# Antibody contacts along the loops and strands of ThiS

An aspartate on a loop of the sulfur carrier protein ThiS, from Actinomycetes, was the landmark of this site. The starting antibody Fv met it with a salt bridge and a backbone hydrogen bond, beside a nonpolar stretch of valine, alanine, leucine and proline. None of these antibodies was made or assayed; all structures and binding effects are predictions.

Target: MITLSVNGAPAELPDGTTVADLVAQRAAGHDRVAVARNGDVVPRSSWPATPLTSGDTVEVLAPTAGG

Starting Fv: VH: QVQLQESGPGLVKPSETLSLTCTVSGGSLLNEEVSLGWIRQPPGKGLEWIGSIDYSGSTYYNPSLKSRVTISVDTSKNQFSLKMNSMTAADTAVYYCARIITLILARSPPRYLNFVHYWGQGTLVTVSS VL: QSALTQPPSVSGAPGQRVAISCTGSSAYISAGNPVHWYQQLPRTAPKLLIYGNDKRPSGVPDRFSGSQSGTSASLVITGLQPEDEADYFCQSYVSSLRVTVFGTGTKVTVL

Backbone model:
Amino acid sequence: MITLSVNGAPAELPDGTTVADLVAQRAAGHDRVAVARNGDVVPRSSWPATPLTSGDTVEVLAPTAGG
Amino acid sequence: QVQLQESGPGLVKPSETLSLTCTVSGGSLLNEEVSLGWIRQPPGKGLEWIGSIDYSGSTYYNPSLKSRVTISVDTSKNQFSLKMNSMTAADTAVYYCARIITLILARSPPRYLNFVHYWGQGTLVTVSS
Amino acid sequence: QSALTQPPSVSGAPGQRVAISCTGSSAYISAGNPVHWYQQLPRTAPKLLIYGNDKRPSGVPDRFSGSQSGTSASLVITGLQPEDEADYFCQSYVSSLRVTVFGTGTKVTVL
């Protein structure tokens, strides 16, 4: 398990969890979101190849009107 | 952590061209959800958007400044820049570079979520003499 | 001439609630055209406080909240603290013109 922060709240995820996996769990039903990992926006094309690690700070930026 | 730092002269003579550079560190310069921009603030006054450049290289400028502003990117140096011609005393301000998040909210008609994620430290530019 | 109008100043004692309005035409503020807020502490750069009307990025205390109704948006500070003394700016984006517009700014004074 890895331990990180998502939108300011503690989370535990399986080892090897990617940004794509996190978006699938946290942003289902949103048309489009942005993800910042440790303050840097992760391009959508890189989400499947970007693993999360313990100590990461992740911000999932979702539109208000869509969700 | 992503950081933005402005560099350039603090003093510019009237009628001359301002040239500022913003260096982005701790992260990528641009991607499909990130635009780069410039914002200024005259001393003791409010914020004025100057313009932005997106991932595709398209530029958008404040209509009141458009005739004298150019924003460009140098990806090899992880930098982007502002040139502003014909400076006057009214252009004295703190100049900020900005990293902007842009997301599609709706498709018919197109609407965007567009806000400044990170601001640079700011650099005072005085137009004098 | 500003597209987004804010009161020039508001004040409150520590622990009190203050509210800052941001008003414009429907071209600037409407349902589906969200408002964002920035805090500028004295002699510092602005920082993102609220995006998408009501969302707080990590690190922003929950005493800050935002809302939007009609052509108006509001930033509310509850439990006002001395360190909240700053300038506050709203911002919107005119999608059809691809332009960013800032509000006129509000100075919050803590008494």
């Amino acid at each position: 398990m890895i331990t990180l922060s998502v939108n300011g709240a503690p989370a535990e995820l399986p080892d090897g969890t990617t940004v794509a996996d996190l978006v699938a769990q946290r942003a289902a039903g949103h048309d489009r979101v942005a993800v910042a990992r440790n303050g840097d926006v992760v391009p959508r094309s890189s989400w499947p190849a970007t693993p999360l690690t313990s100590g990461d700070t992740v911000e999932v930026l979702a539109p208000t009107a869509g969700g | 952590q992503v950081q933005l730092q402005e560099s350039g002269p603090g003093l510019v003579k009237p009628s001359e061209t301002l040239s500022l550079t913003c260096t982005v560190s701790g992260g990528s310069l641009l991607n499909e959800e990130v635009s780069l921009g410039w914002i200024r603030q005259p001393p003791g006054k409010g914020l004025e958007w100057i313009g932005s450049i997106d991932y595709s290289g398209s530029t958008y400028y404040n209509p009141s400044l458009k005739s004298r502003v150019t924003i460009s990117v140098d990806t090899s140096k992880n930098q982007f820049s502002l040139k502003m011609n014909s400076m006057t005393a009214a252009d004295t301000a703190v100049y900020y570079c900005a990293r902007i998040i842009t997301l599609i909210l709706a498709r018919s008609p197109p609407r965007y979520l567009n806000f400044v994620h990170y601001w640079g430290q700011g650099t005072l530019v005085t137009v004098s003499s | 001439q500003s597209a987004l109008t804010q009161p020039p100043s508001v004040s409150g004692a520590p622990g009190q609630r203050v509210a800052i309005s941001c008003t414009g035409s429907s071209a600037y503020i409407s349902a589906g055209n969200p408002v964002h807020w920035y805090q500028q502490l004295p002699r510092t750069a602005p920082k993102l406080l609220i995006y998408g009307n009501d969302k707080r990025p990590s690190g922003v205390p929950d005493r800050f909240s935002g809302s939007q109704s009609g052509t108006s948006a509001s930033l509310v500070i509850t439990g006002l603290q001395p360190e909240d003394e700053a300038d506050y700016f709203c911002q919107s984006y005119v999608s059809s013109l691809r332009v960013t517009v800032f509000g006129t700014g509000t100075k919050v004074t803590v008494l």

HC and LC mark the antibody's heavy and light chains, each numbered sequentially. Residues without those labels belong to ThiS. Each candidate was built on and compared with the current lead, initially the starting Fv.

## The heavy-chain loops and their neighbors

The first candidate changed HC arginine 107 to tyrosine, at a CDR-H3 position that only grazed Asp31. The predicted effect was negative. No reliable pose emerged, and so faint an original contact does little to explain the result.

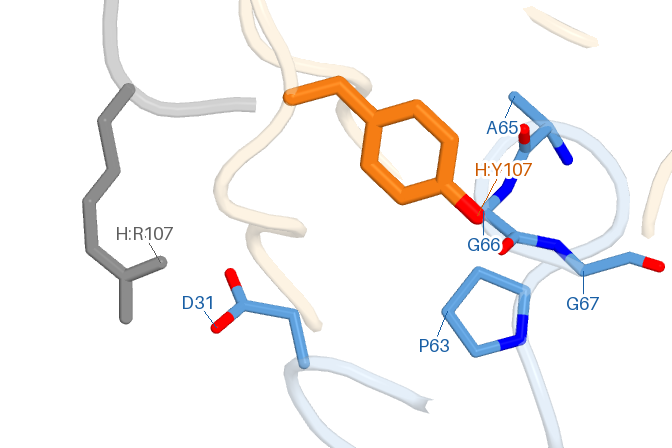
HC arginine 107 (gray) to tyrosine (orange), overlaid on the earlier pose, with target residues including Asp31 and Pro63 in blue. These views use one predicted model apiece and draw its polar contacts as dashes; the text follows the consensus of the predictions, so the two can differ.

The next combined HC asparagine 31 to threonine, HC leucine 105 to valine and HC tyrosine 118 to leucine. The asparagine had hydrogen-bonded to the Val41 backbone and touched Pro43, the leucine had rested on Pro63, and the tyrosine had lain against Gly39, bonding to its backbone. This was a poorer predicted binder, with an uncertain placement. Shorter side chains may have missed those partners, though no single mutation can be blamed.

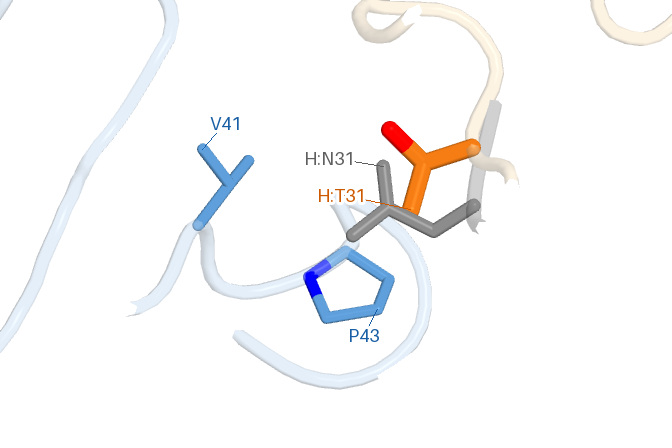
HC asparagine 31 to threonine, beside target Val41 and Pro43.

HC leucine 103 to tyrosine came with HC tyrosine 118 to asparagine, altering residues that covered Arg32, Val33 and Ala34, and Gly39, respectively. Predicted binding was about the same, and the lead was kept. The pose, however, was different: HC Tyr103 lay against Leu13, Pro14, Thr17, Asp21 and Gln25 and bonded to the Leu22 backbone, while HC Asn118 had no lasting partner. The tie therefore did not show that tyrosine fitted the original site.

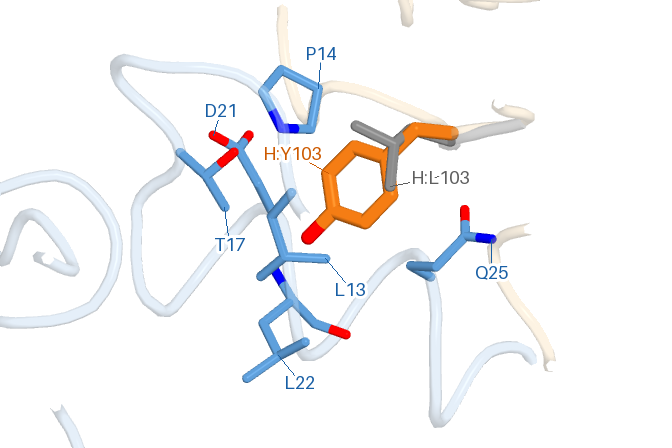
HC leucine 103 to tyrosine, with the old binder overlaid on the new pose near target Leu13, Pro14, Leu22 and Gln25.

Another candidate paired HC glutamate 33 to serine with LC aspartate 54 to glutamine. The glutamate had brushed Val41, Pro43 and Arg44, whereas the aspartate had no consistent contact. By the model, it was less likely to bind. Its pose was unresolved, but removing negative charge near Arg44 may have contributed.

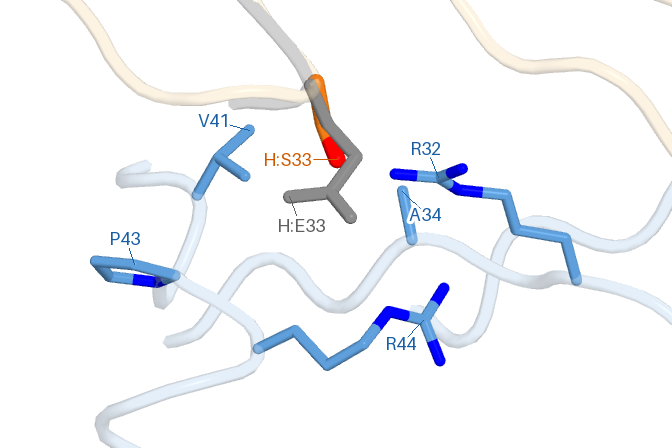
HC glutamate 33 to serine, overlaid on the earlier pose near target Val41, Pro43 and Arg44.

HC asparagine 31 to glutamine, with LC aspartate 54 to asparagine, lengthened the amide bonded to the Val41 backbone and neutralized a residue with no regular partner. The predicted effect was negative, and the antibody could not be placed reliably. Since both replacements of HC Asn31 appeared in poorer candidates, its exact reach may matter, although neither was tried alone.

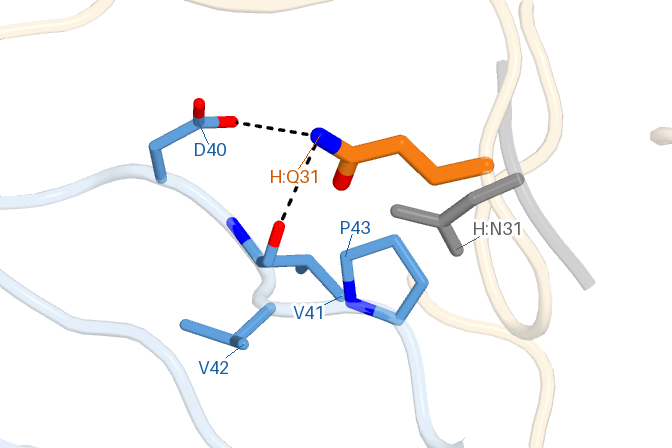
HC asparagine 31 to glutamine, alongside target Asp40 through Pro43.

## The surface around Ala36 and Leu61

HC histidine 117 to tyrosine changed a residue that only skimmed Ala36, Gly39 and Val41. The result was a better predicted binder and became the current lead. The tyrosine settled against Ala36 and Leu61, suggesting that its larger ring reached a nonpolar patch on the strands that histidine had left mostly uncovered.

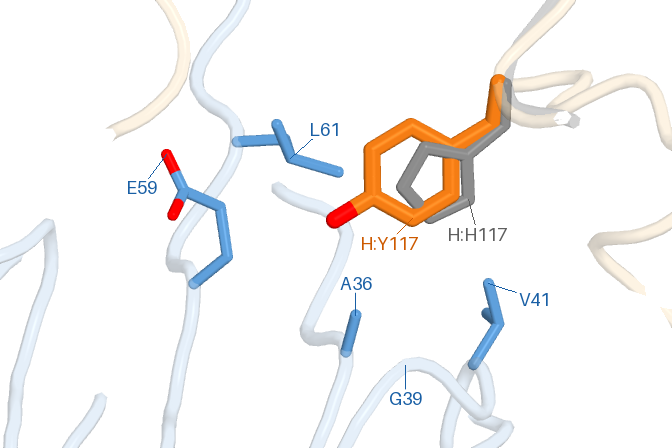
HC histidine 117 to tyrosine, with target Ala36, Gly39, Val41 and Leu61.

LC tyrosine 51 to lysine replaced a framework ring that lay on Leu61 and hydrogen-bonded to the Ala62 backbone. The model made this candidate far less likely to bind and found no dependable pose. A flexible, charged side chain was probably a poor cover for the leucine.

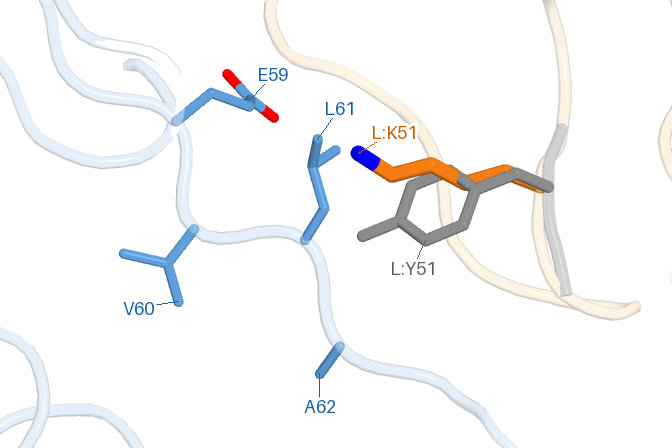
LC tyrosine 51 to lysine, overlaid on the earlier pose near target Leu61 and Ala62.

## Around Arg32 and Pro63

HC arginine 107 to tyrosine returned, now with HC phenylalanine 115 to methionine. Neither old residue held a steady target contact in the current lead. The predicted effect was positive, and both mutations were carried forward.

HC Tyr107 leaned on Arg32, and HC Met115 lightly touched Leu61. Elsewhere, HC Glu33 gained packing against Pro43 and HC Leu103 against Arg32, while HC Glu32 lost a hydrogen bond to the Ser45 backbone. An aromatic ring is a plausible partner for arginine, but this tyrosine had been unfavorable alone in the starting Fv. The gain may have depended on the methionine, on HC Tyr117, or on the combination.

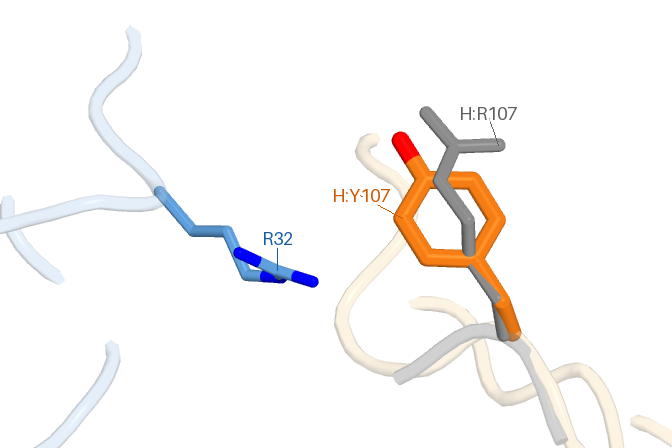
HC arginine 107 to tyrosine, next to target Arg32.

HC leucine 105 to aspartate altered a residue that rested on Pro63 and bonded through its own backbone to Arg32. This gave a poorer predicted binder. The aspartate merely brushed Asp31, Arg32 and Pro63, and HC Glu32 and HC Glu33 lost contacts along Pro43, Arg44 and Ser45. Nonpolar coverage apparently mattered more than offering the arginine an opposite charge.

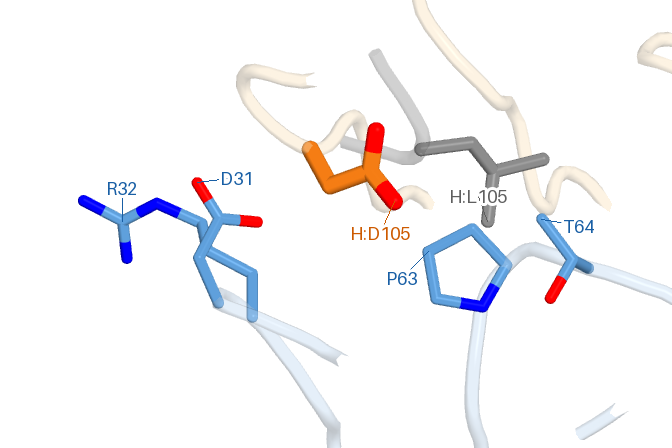
HC leucine 105 to aspartate, with the old binder overlaid on the new pose near target Asp31, Arg32 and Pro63.

HC leucine 103 to aspartate made the same exchange where the side chain nestled against Arg32, Val33 and Pro63. The predicted effect was strongly negative. Only a glancing contact with Arg32 survived, so the likely costs were lost packing and a carboxylate in largely nonpolar surroundings.

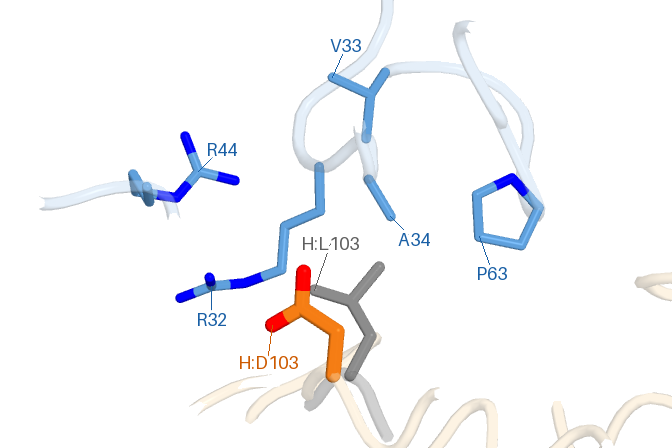
HC leucine 103 to aspartate, among target Arg32, Val33, Ala34 and Pro63.

LC tyrosine 51 to histidine changed the ring that now spanned Leu61 and Pro63 while bonding to the Ala62 backbone. It produced a much poorer predicted binder. Histidine retained only the Leu61 contact, although HC Ile101 picked up Ala34. The smaller, more polar ring probably covered this surface less well.

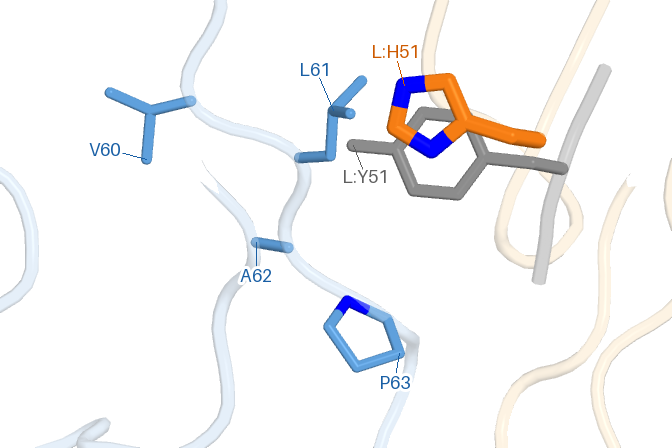
LC tyrosine 51 to histidine, beside target Leu61, Ala62 and Pro63.

One candidate combined HC leucine 105 to tryptophan, HC tyrosine 118 to glutamate and LC lysine 55 to threonine. The leucine had engaged Arg32 and Pro63, the tyrosine had covered Gly39, and the lysine had skimmed Ala62, Thr64 and Ala65. Binding became less likely, by the model. Tryptophan kept Pro63 but lost the backbone bond to Arg32, threonine grazed Pro63 and Thr64, and glutamate landed close to Asp40. Repulsion between those acids is a plausible cause, but it was not isolated, and neighboring contacts also shifted.

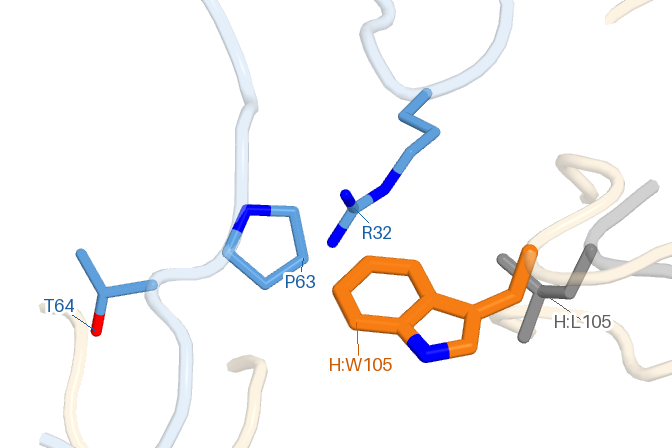
HC leucine 105 to tryptophan, with target Arg32, Pro63 and Thr64.

HC alanine 106 to glutamate was tried with LC proline 34 to leucine and LC proline 57 to isoleucine. The alanine had lightly touched Arg32, LC Pro34 had no regular partner, and LC Pro57 had brushed Glu59. This candidate was more likely to bind, by the model, and became the current lead. HC Glu106 made no lasting contact, while LC Leu34 and LC Ile57 only just reached Pro63 and Leu61, respectively. These contacts do not explain the gain or show which mutation produced it.

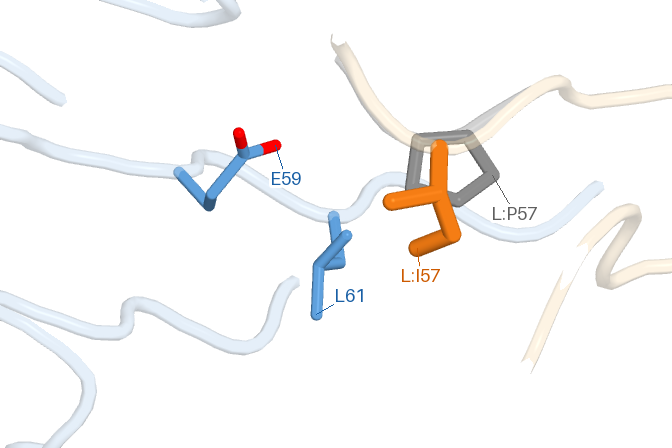
LC proline 57 to isoleucine, near target Glu59 and Leu61.

## The Asp40 loop and the light-chain framework

HC arginine 99 to phenylalanine and HC isoleucine 101 to tyrosine replaced the salt-bridge partner of Asp40 and a side chain resting on Val41. The predicted effect was large and negative, with no trustworthy pose. Losing the charge pair, crowding the loop with rings, or both could account for it.

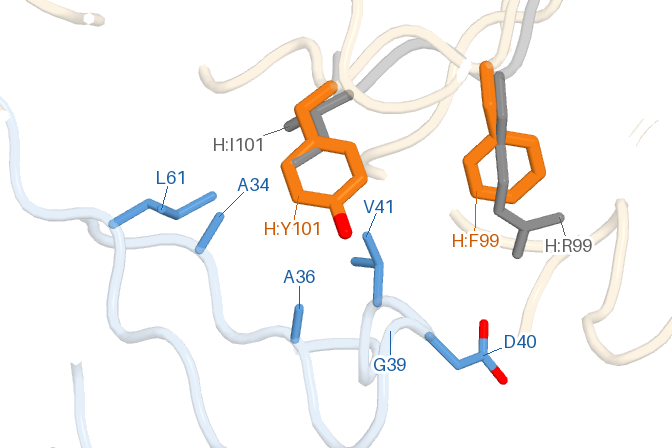
HC arginine 99 to phenylalanine and HC isoleucine 101 to tyrosine, around target Gly39, Asp40 and Val41.

HC glycine 27 to asparagine accompanied LC tyrosine 51 to leucine. The glycine had grazed Asp40, and the tyrosine had engaged Leu61, Pro63 and the Ala62 backbone. Together they made a far poorer predicted binder. The asparagine lay against Asp40 and hydrogen-bonded to it, but HC Ser28 lost its own bond there. The leucine kept only Leu61, and among other shifts LC Ser58 traded its bond to Glu59 for one to the Gly8 backbone. Given the earlier results at LC position 51, the missing ring was the likelier cause, though this pair cannot settle it.

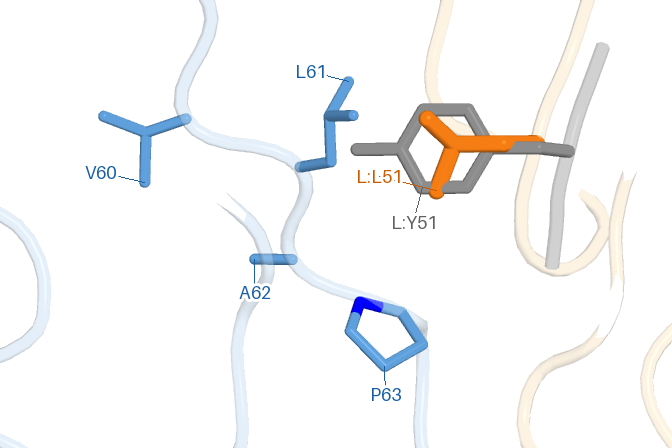
LC tyrosine 51 to leucine, beside target Leu61, Ala62 and Pro63.

LC tyrosine 51 to phenylalanine removed just the hydroxyl from the residue contacting Leu61, Ala62 and Pro63. The predicted effect was roughly neutral, so the lead kept its tyrosine. Phenylalanine retained only the Leu61 contact, as histidine and leucine had, yet without their candidates' penalty. This suggests that the six-membered aromatic ring mattered more than the hydrogen bond.

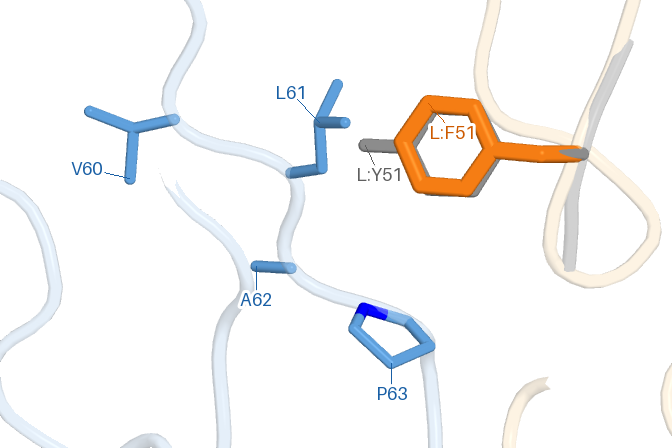
LC tyrosine 51 to phenylalanine, beside target Leu61, Ala62 and Pro63.

## The whole interface

The best design overall was: VH: QVQLQESGPGLVKPSETLSLTCTVSGGSLLNEEVSLGWIRQPPGKGLEWIGSIDYSGSTYYNPSLKSRVTISVDTSKNQFSLKMNSMTAADTAVYYCARIITLILEYSPPRYLNMVYYWGQGTLVTVSS VL: QSALTQPPSVSGAPGQRVAISCTGSSAYISAGNLVHWYQQLPRTAPKLLIYGNDKRISGVPDRFSGSQSGTSASLVITGLQPEDEADYFCQSYVSSLRVTVFGTGTKVTVL

It carried HC alanine 106 to glutamate, HC arginine 107 to tyrosine, HC phenylalanine 115 to methionine, HC histidine 117 to tyrosine, LC proline 34 to leucine and LC proline 57 to isoleucine. It was a far better predicted binder than the start, with a confidently modelled interface.

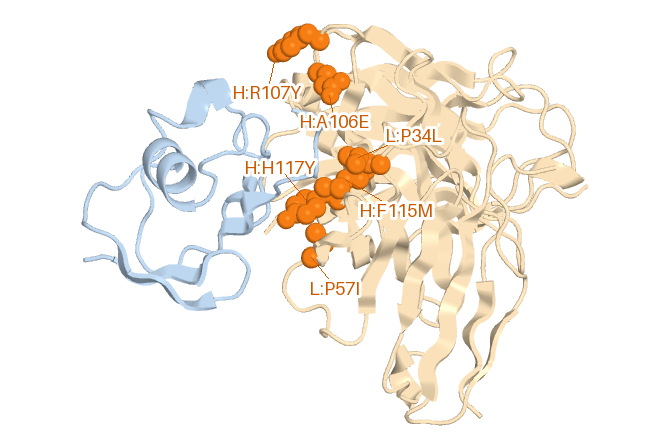
The final complex, with ThiS pale blue, the antibody pale orange and the mutated side chains as orange spheres.

The predictions favored nonpolar coverage of Ala36, Leu61 and Pro63, most clearly through tyrosine at HC 117 and tyrosine or phenylalanine at LC 51. Around Arg32, they favored leucines at HC 103 and HC 105, with HC Tyr107 appearing in an improvement only alongside other mutations. On less direct evidence, they favored keeping HC Arg99 opposite Asp40, HC Ile101 on Val41, HC Asn31 bonded to the Val41 backbone and HC Tyr118 over Gly39.

They disfavored aspartate in place of either leucine, even with a target arginine nearby, and lysine, histidine or probably leucine at LC 51. An acid beside Asp40 and paired rings at HC 99 and HC 101 also looked unfavorable, though those warnings came from combined mutations.